Mutations in a minibinder designed against a bacterial UDP-N-acetylglucosamine 4,6-dehydratase

A single tryptophan marked the site on this bacterial UDP-N-acetylglucosamine 4,6-dehydratase, lying on a helix with isoleucines and a phenylalanine. A beta strand and further helices completed the surface facing the 68-residue minibinder. All structures and effects on binding were computed, and none was measured.

Target sequence: MNLLKITVEEQNIKFILATSTDKAVQVSGTYGATKLLMENLFEDFEQINGSNCAYRIVRYGNVLHSTGSVLVKWKYALENRKELILTDPEATRFFITWEQAIDVIFSCLNDAQSAEPFYPPNMKSISLGILLELAIRKYAKTIPDIRVIGLQKGENKHECITADLSSEYAERWNNEELLNLI

Starting binder sequence: MSEEDRESVTYVKTIDELREALKEEILAGNFALALNLREDDDDDDDDDDIDVEVYSSSNPADLLPVLI

In silico complex, binder last:
């Protein structure tokens, strides 16, 4: 897919927006590294072609129910009476709803002035341990077996949305509110 | 060959269609938008149409930084 090349070749494209991740801020794995490279290329193309095309980046954390997410994996395990895998119960992650992701995308389209990463205000976080407790409350049919395996290679204990905004110190989700959303 | 690249593209013409496409792509986790905000001729319709191409891939390494 050659979206950046297309923005130079097609004079009719006025905006290009791509999604990034909090994992691009403190890169520890391939996914974050790929997204950081994309962010840098958007900024470079803005310098080259920004008079003809707006280059925009929206950065957010984990989306509840996204494909391949820890929540989807835990739901599957609970529904099929499989062992639950938990890396580090004290690790924290930002979570948003898909509605909040749509809102920040449209805010970026309307308000952003550059390719500098645009992100949701006041994203809330939760520890993986508490999130697992909520998933068990909602989905468990029987008492689950849980295996705690520790933080894995390429996994940060906490994520940042900017250098100054960490999931460790962010406002936490209210547990009952989050329970209703998962 | 270039048609295969376009098979991963969703074309939307209204804001409501964009919101529906975005929901699906946000849950899938890996997409980019290219927006064409052309002035449309309104000779026979008064609707304000948009022209948005939604590009998706199952592999985040396939988007943008690797295609250049």
């Amino acid at each position: 897919m050659n979206l950046l090349k297309i923005t130079v070749e097609e004079q009719n494209i006025k905006f290009i927006l791509a999604t990034s991740t909090d994992k691009a801020v403190q890169v520890s794995g391939t996914y974050g590294a790929t997204k950081l490279l994309m962010e840098n290329l958007f900024e470079d193309f803005e310098q080259i072609n920004g008079s003809n095309c707006a280059y925009r980046i929206v950065r957010y954390g984990n989306v509840l129910h996204s494909t391949g997410s820890v929540l989807v994996k835990w739901k599957y395990a609970l529904e099929n009476r499989k062992e639950l895998i938990l890396t580090d119960p004290e690790a924290t992650r930002f979570f948003i709803t898909w509605e909040q992701a749509i809102d920040v995308i449209f805010s970026c389209l309307n308000d952003a002035q550059s390719a500098e990463p645009f992100y949701p205000p006041n994203m809330k976080s939760i520890s993986l341990g508490i999130l697992l407790e909520l998933a068990i409350r909602k989905y468990a049919k029987t008492i689950p077996d849980i295996r705690v395996i520790g933080l894995q290679k390429g996994e940060n204990k906490h994520e940042c949305i900017t250098a100054d905004l960490s999931s460790e110190y962010a406002e936490r989700w209210n547990n009952e509110e989050l329970l209703n959303l998962i | 060959m270039s048609e295969e690249d376009r098979e991963s593209v969703t074309y939307v013409k209204t804001i409501d269609e964009l919101r529906e496409a975005l929901k699906e792509e946000i849950l899938a986790g890996n997409f980019a938008l290219a927006l064409n905000l052309r002035e449309d001729d309104d000779d026979d319709d008064d609707d304000d149409d948009i022209d948005v191409e939604v590009y998706s891939s199952s592999n985040p390494a396939d988007l943008l930084p690797v295609l250049i």

Initially, the binder's first helix lay against target W98, I102, I105 and F106, its second strand paired with target K14 to L17, and its second helix reached target Y31 and M38. Each mutant was compared with its parent, the best design up to that point. Residues belong to the binder unless labelled as the target's.

The first mutant combined I26H and I68V. I26, in the first helix, had nestled among target V63, W98, A101, I102 and I105, while the terminal I68 touched target L4 and F45. These mutations yielded a predicted binder equivalent to the parent, which was retained. The pose shifted, with H26 hydrogen-bonding to target Y60 and V68 only grazing target L41. New polar contacts, including a salt bridge from R19 to target D103, may have offset the lost nonpolar ones.

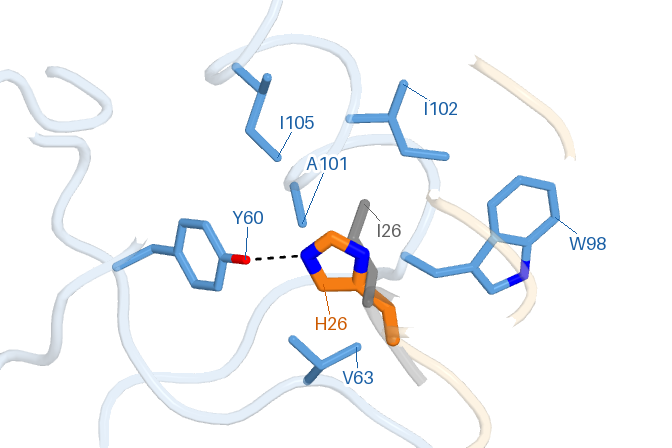
I26H beside target Y60, V63, W98, A101, I102 and I105, with the old side chain gray, the new one orange and target residues blue. Each close-up shows one of several predicted models, with close polar atoms joined by dashes; only those that persist from model to model count as bonds in the text.

L33I and N36V altered the second strand, where L33 had paired with target L17 and N36 had skimmed target N12, I13 and K14. The combination was predicted to be beneficial for binding and became the parent. The strand changed register, with I33 now bonded to target T19, and V36 lay against target L3, I13 and I16. Beta-branched residues favor strands, and valine suits a nonpolar patch better than asparagine, so either mutation could have contributed.

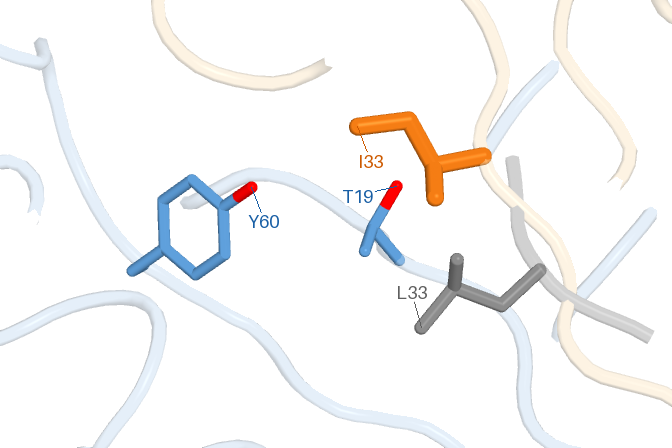
L33I near target T19 and Y60, with the old binder superimposed on the new pose.

L18G and I26L both fell in the first helix. L18 had rested on target F106, and I26 on target V63, W98 and A101. With these in place, the modelled binder bound far worse and was discarded. G18 kept no stable contact, whereas L26 still met target Y60, A101 and I102. Glycine both removes a nonpolar side chain and destabilizes helices, making L18G the likelier cause, although it was not tested alone.

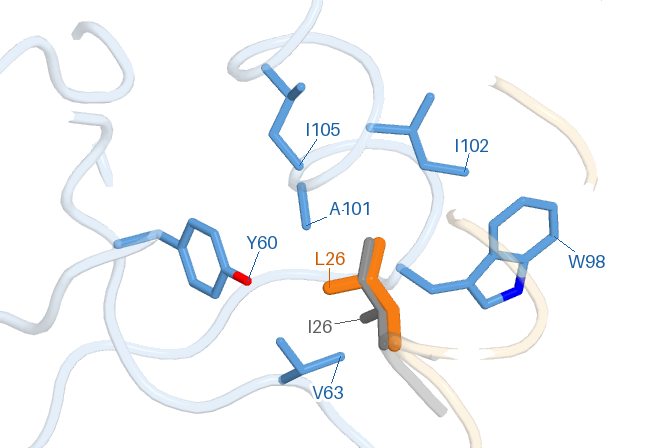
I26L among target Y60, V63, W98, A101, I102 and I105.

A34D and L35E changed the middle of the second strand, where A34 had touched target A18 and L35 had paired with and leaned against target L17. Predicted affinity was far lower than the parent's, and the mutant was dropped. No reliable pose emerged. Adjacent carboxylates would presumably be costly to bury against this nonpolar stretch of the target.

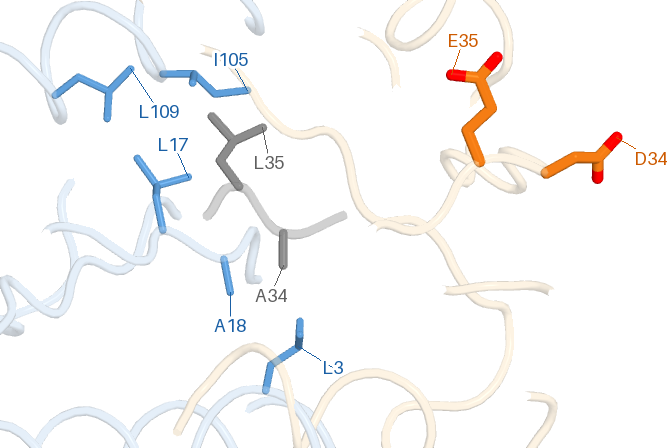
L35E and A34D near target L3, L17, A18, I105 and L109, with the mutant superimposed on the parent's pose.

A28S and A32G replaced alanines that had only brushed target T67 and K35, respectively. Predicted recognition of the target equalled that of the parent, which stayed. Both new residues remained marginal, which probably explained the tolerance, although contact between A34 and target A18 lapsed, as did a salt bridge from E39 to target K14.

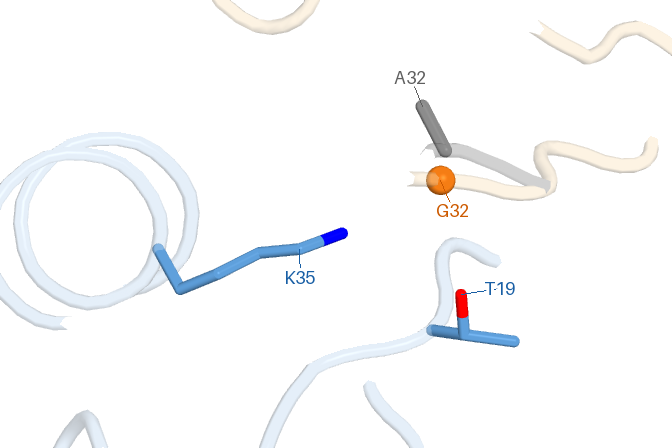
A32G beside target T19 and K35.

Y55F, in the third strand, and V66F, in the second helix, involved residues that both touched target L3, with V66 also bonded to its backbone. The pair yielded a computed binder comparable to the parent and was not kept. Both phenylalanines reached target M1 and L3, and the backbone bond survived. The tyrosine hydroxyl appeared dispensable, and the extra bulk brought no evident advantage.

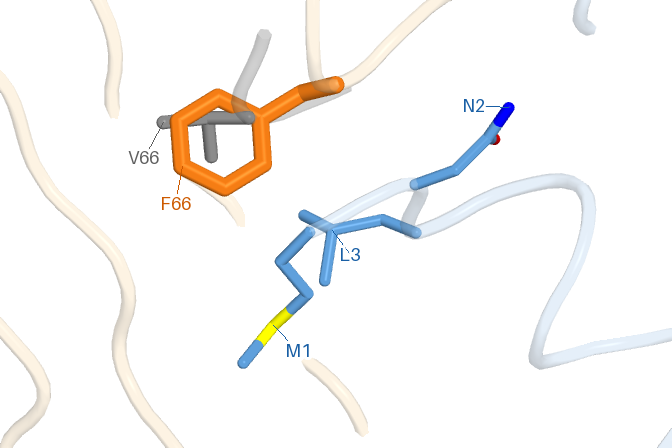
V66F beside target M1, N2 and L3.

L18D and I26V returned to the leucine against target F106 and the isoleucine against target V63, W98 and A101. The predicted effect on binding was severely detrimental, and the parent was retained. The complex could not be modelled with confidence. Aspartate is a poor partner for an aromatic face, and valine might underfill the neighboring site. Both mutants lacking L18 had fared very badly, pointing to that leucine, but each also altered position 26.

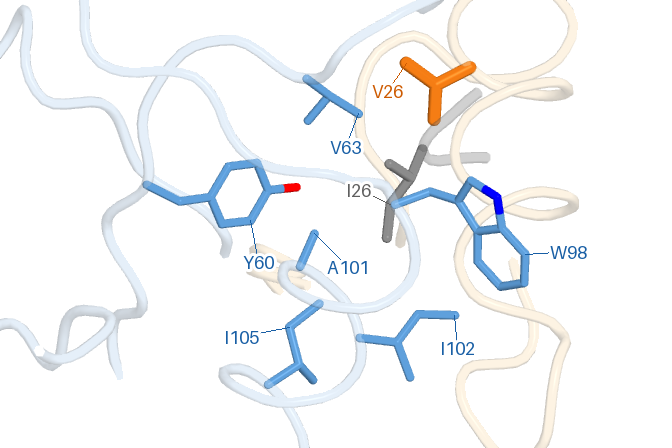
I26V among target Y60, V63, W98, A101, I102 and I105, with the mutant superimposed on the parent's pose.

P65L and L67Q lay in the second helix, where P65 had grazed target M1 and N2 and L67 had contacted target M38. The resulting binder was expected to bind much as the parent did and was set aside. L65 stayed peripheral and Q67 had no persistent partner, suggesting that the methionine contact contributed little in this parent.

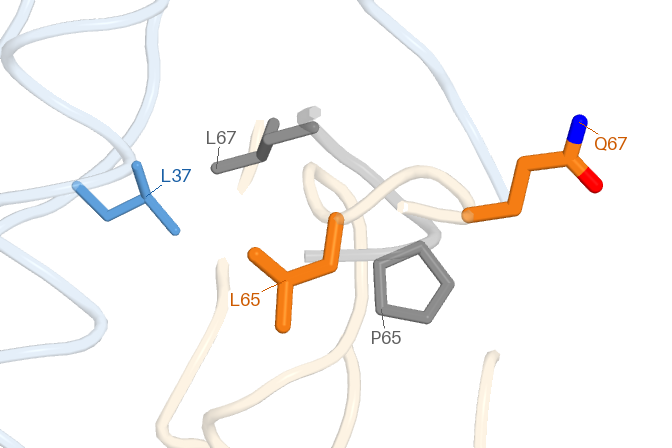
P65L and L67Q near target L37, with the old binder superimposed on the new pose.

F31H and E39F sat at opposite ends of the second strand. F31 had met target Y31, and E39, in the following loop, had formed the salt bridge with target K14. Computed affinity was about the same, so the parent stood. H31 preserved the tyrosine contact and a backbone bond to target K35, while F39 lay against target K14 and F15. One ring evidently substituted for another, and nonpolar contact may have replaced the ion pair.

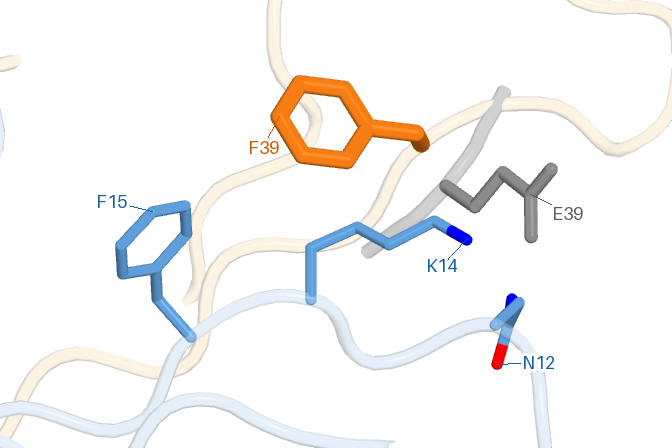
E39F beside target N12, K14 and F15.

G29S changed a loop glycine that skimmed target S66 and T67, and L64I changed a second-helix leucine touching target T34. Modelled recognition matched the parent's, and neither mutation was adopted. S29 hydrogen-bonded to target S66 and the backbone of target T67, while I64 lost steady contact. The effects may have cancelled, or both may have been small.

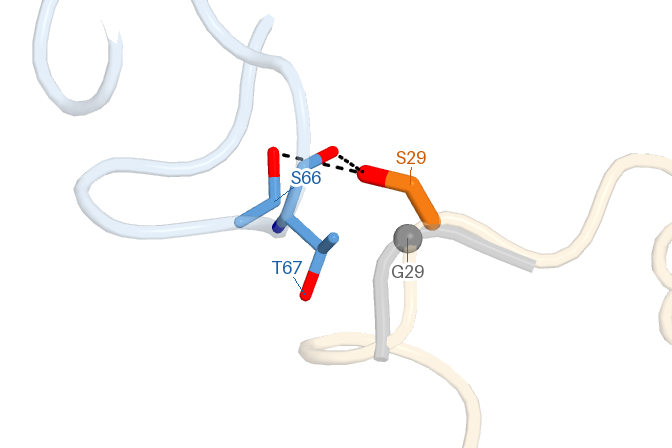
G29S beside target S66 and T67.

K23Q and L67V replaced residues lying against target W98 and M38, respectively. They yielded a predicted binder on a par with the parent and were not carried forward. Q23 still touched the tryptophan, and V67 met target L4 instead of the methionine. The lysine's charge therefore seemed unnecessary, with methylene groups probably sufficient against the indole.

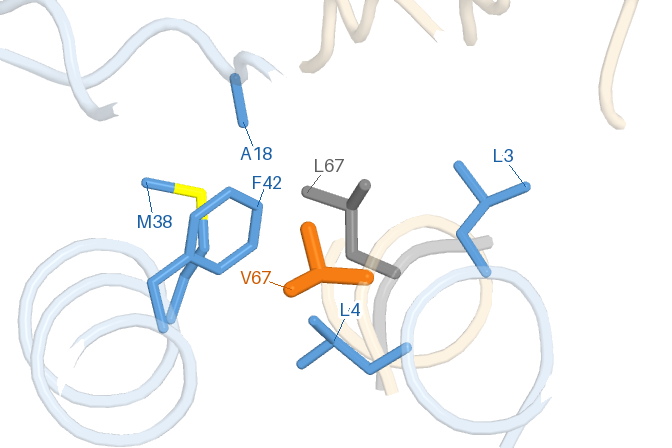
L67V near target L3, L4, A18, M38 and F42.

A28G and L63Y came next. A28 had only brushed target T67, whereas L63, in the second helix, had rested on target T34 and K35. For predicted binding the pair was neutral, leaving the parent unchanged. G28 remained marginal, and Y63 extended to target M38 as well. The contacts did not explain why this wider reach brought no gain.

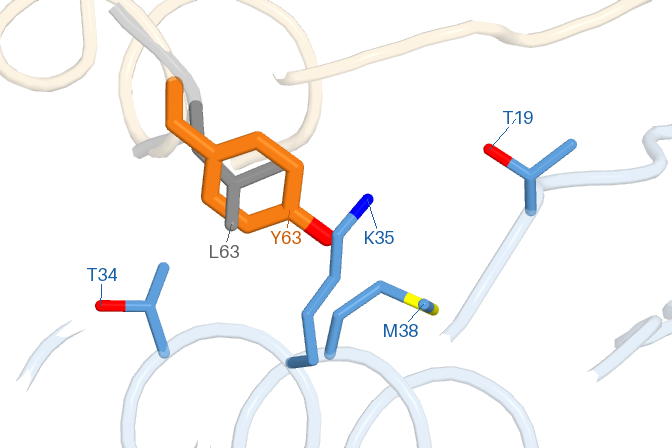
L63Y near target T19, T34, K35 and M38.

P65R and I68L altered the binder's C-terminal end, where P65 had grazed target M1 and N2 and I68 had touched target L41. With both in place, the binder was predicted to bind better and became the parent. L68 kept the leucine contact and added a backbone hydrogen bond to target N2, while R65 hardly met the target. The strand slipped again, with A32 replacing I33 as the backbone partner of target T19. Since an earlier mutant had removed the proline without benefit, a better-seated terminus was a plausible explanation, though neither mutation was isolated.

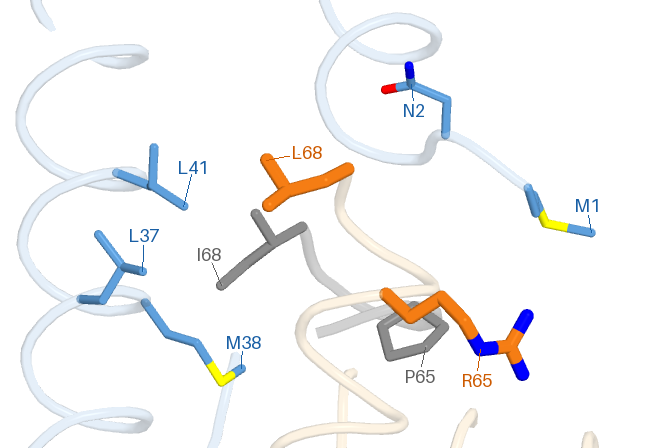
I68L and P65R near target M1, N2, L37, M38 and L41.

L64Y and R65K changed neighbors in the second helix. L64 now touched target T34 and L37, and R65 only skimmed target M1. Predicted affinity was lower than the parent's, and the mutant was rejected. Y64 kept only the threonine contact, K65 remained peripheral, and I33 again paired with target T19. The bulky tyrosine may have fitted poorly against the target helix, although a role for the arginine could not be excluded.

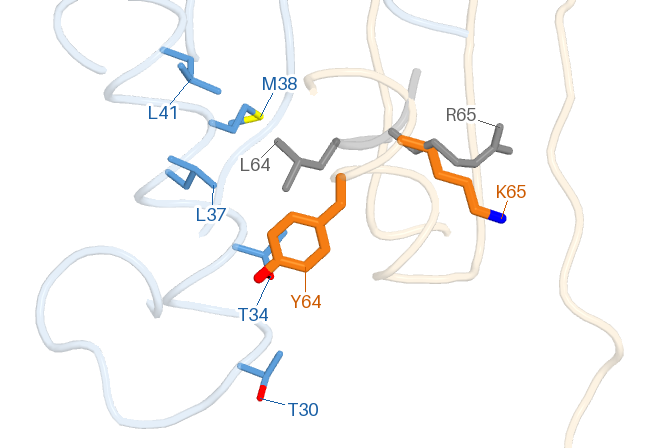
L64Y and R65K near target T30, T34, L37, M38 and L41.

A34V and L37I lay in the second strand, where A34 had paired with target L17 and L37 had touched target I13. Computed recognition was level with the parent's, which was kept. V34 met target L3 and I16, while I37 paired with target K14 and F15 and reached target L109. The strand apparently could exchange one set of nonpolar contacts for another at little cost.

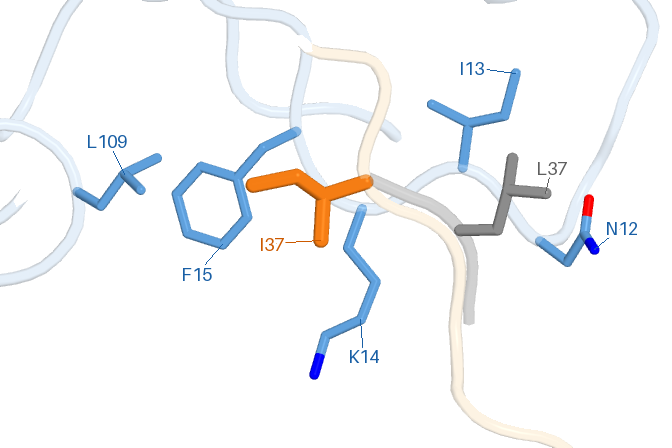
L37I near target N12, I13, K14, F15 and L109.

The best design overall carried L33I, N36V, P65R and I68L. It was predicted to bind far better than the starting binder, and its interface was modelled with confidence.

Final binder sequence: MSEEDRESVTYVKTIDELREALKEEILAGNFAIALVLREDDDDDDDDDDIDVEVYSSSNPADLLRVLL

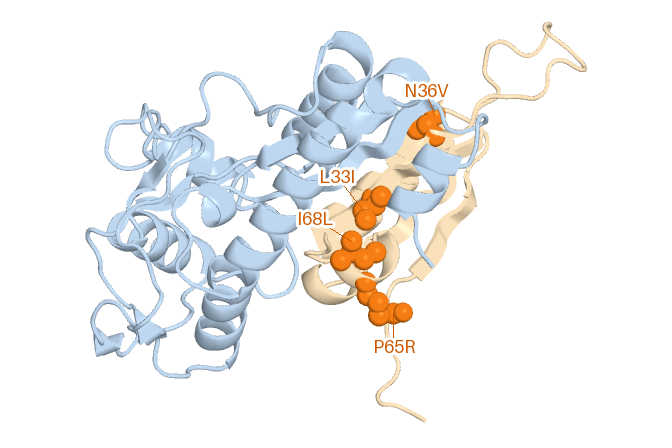
The final complex, with the target pale blue, the binder pale orange and side chains differing from the start shown as orange spheres.

Overall, the predictions favored a nonpolar helical face, with L18 against target F106, L22 against target I102 and I105, and I26 beside target V63, W98 and A101, although histidine was tolerated at 26 in a shifted pose. They favored an uncharged, hydrophobic strand from positions 32 to 37, including I33 and V36, paired with target K14 to T19. Near the C terminus they favored L64 against target T34 and L37, and L68 against target L41, accompanied by R65. Positions 23, 28, 29, 31, 39, 55, 63, 66 and 67 accepted the substitutions tried. As far as paired mutations could show, the changes to avoid were glycine or aspartate at 18, acidic residues at 34 and 35, and probably tyrosine at 64.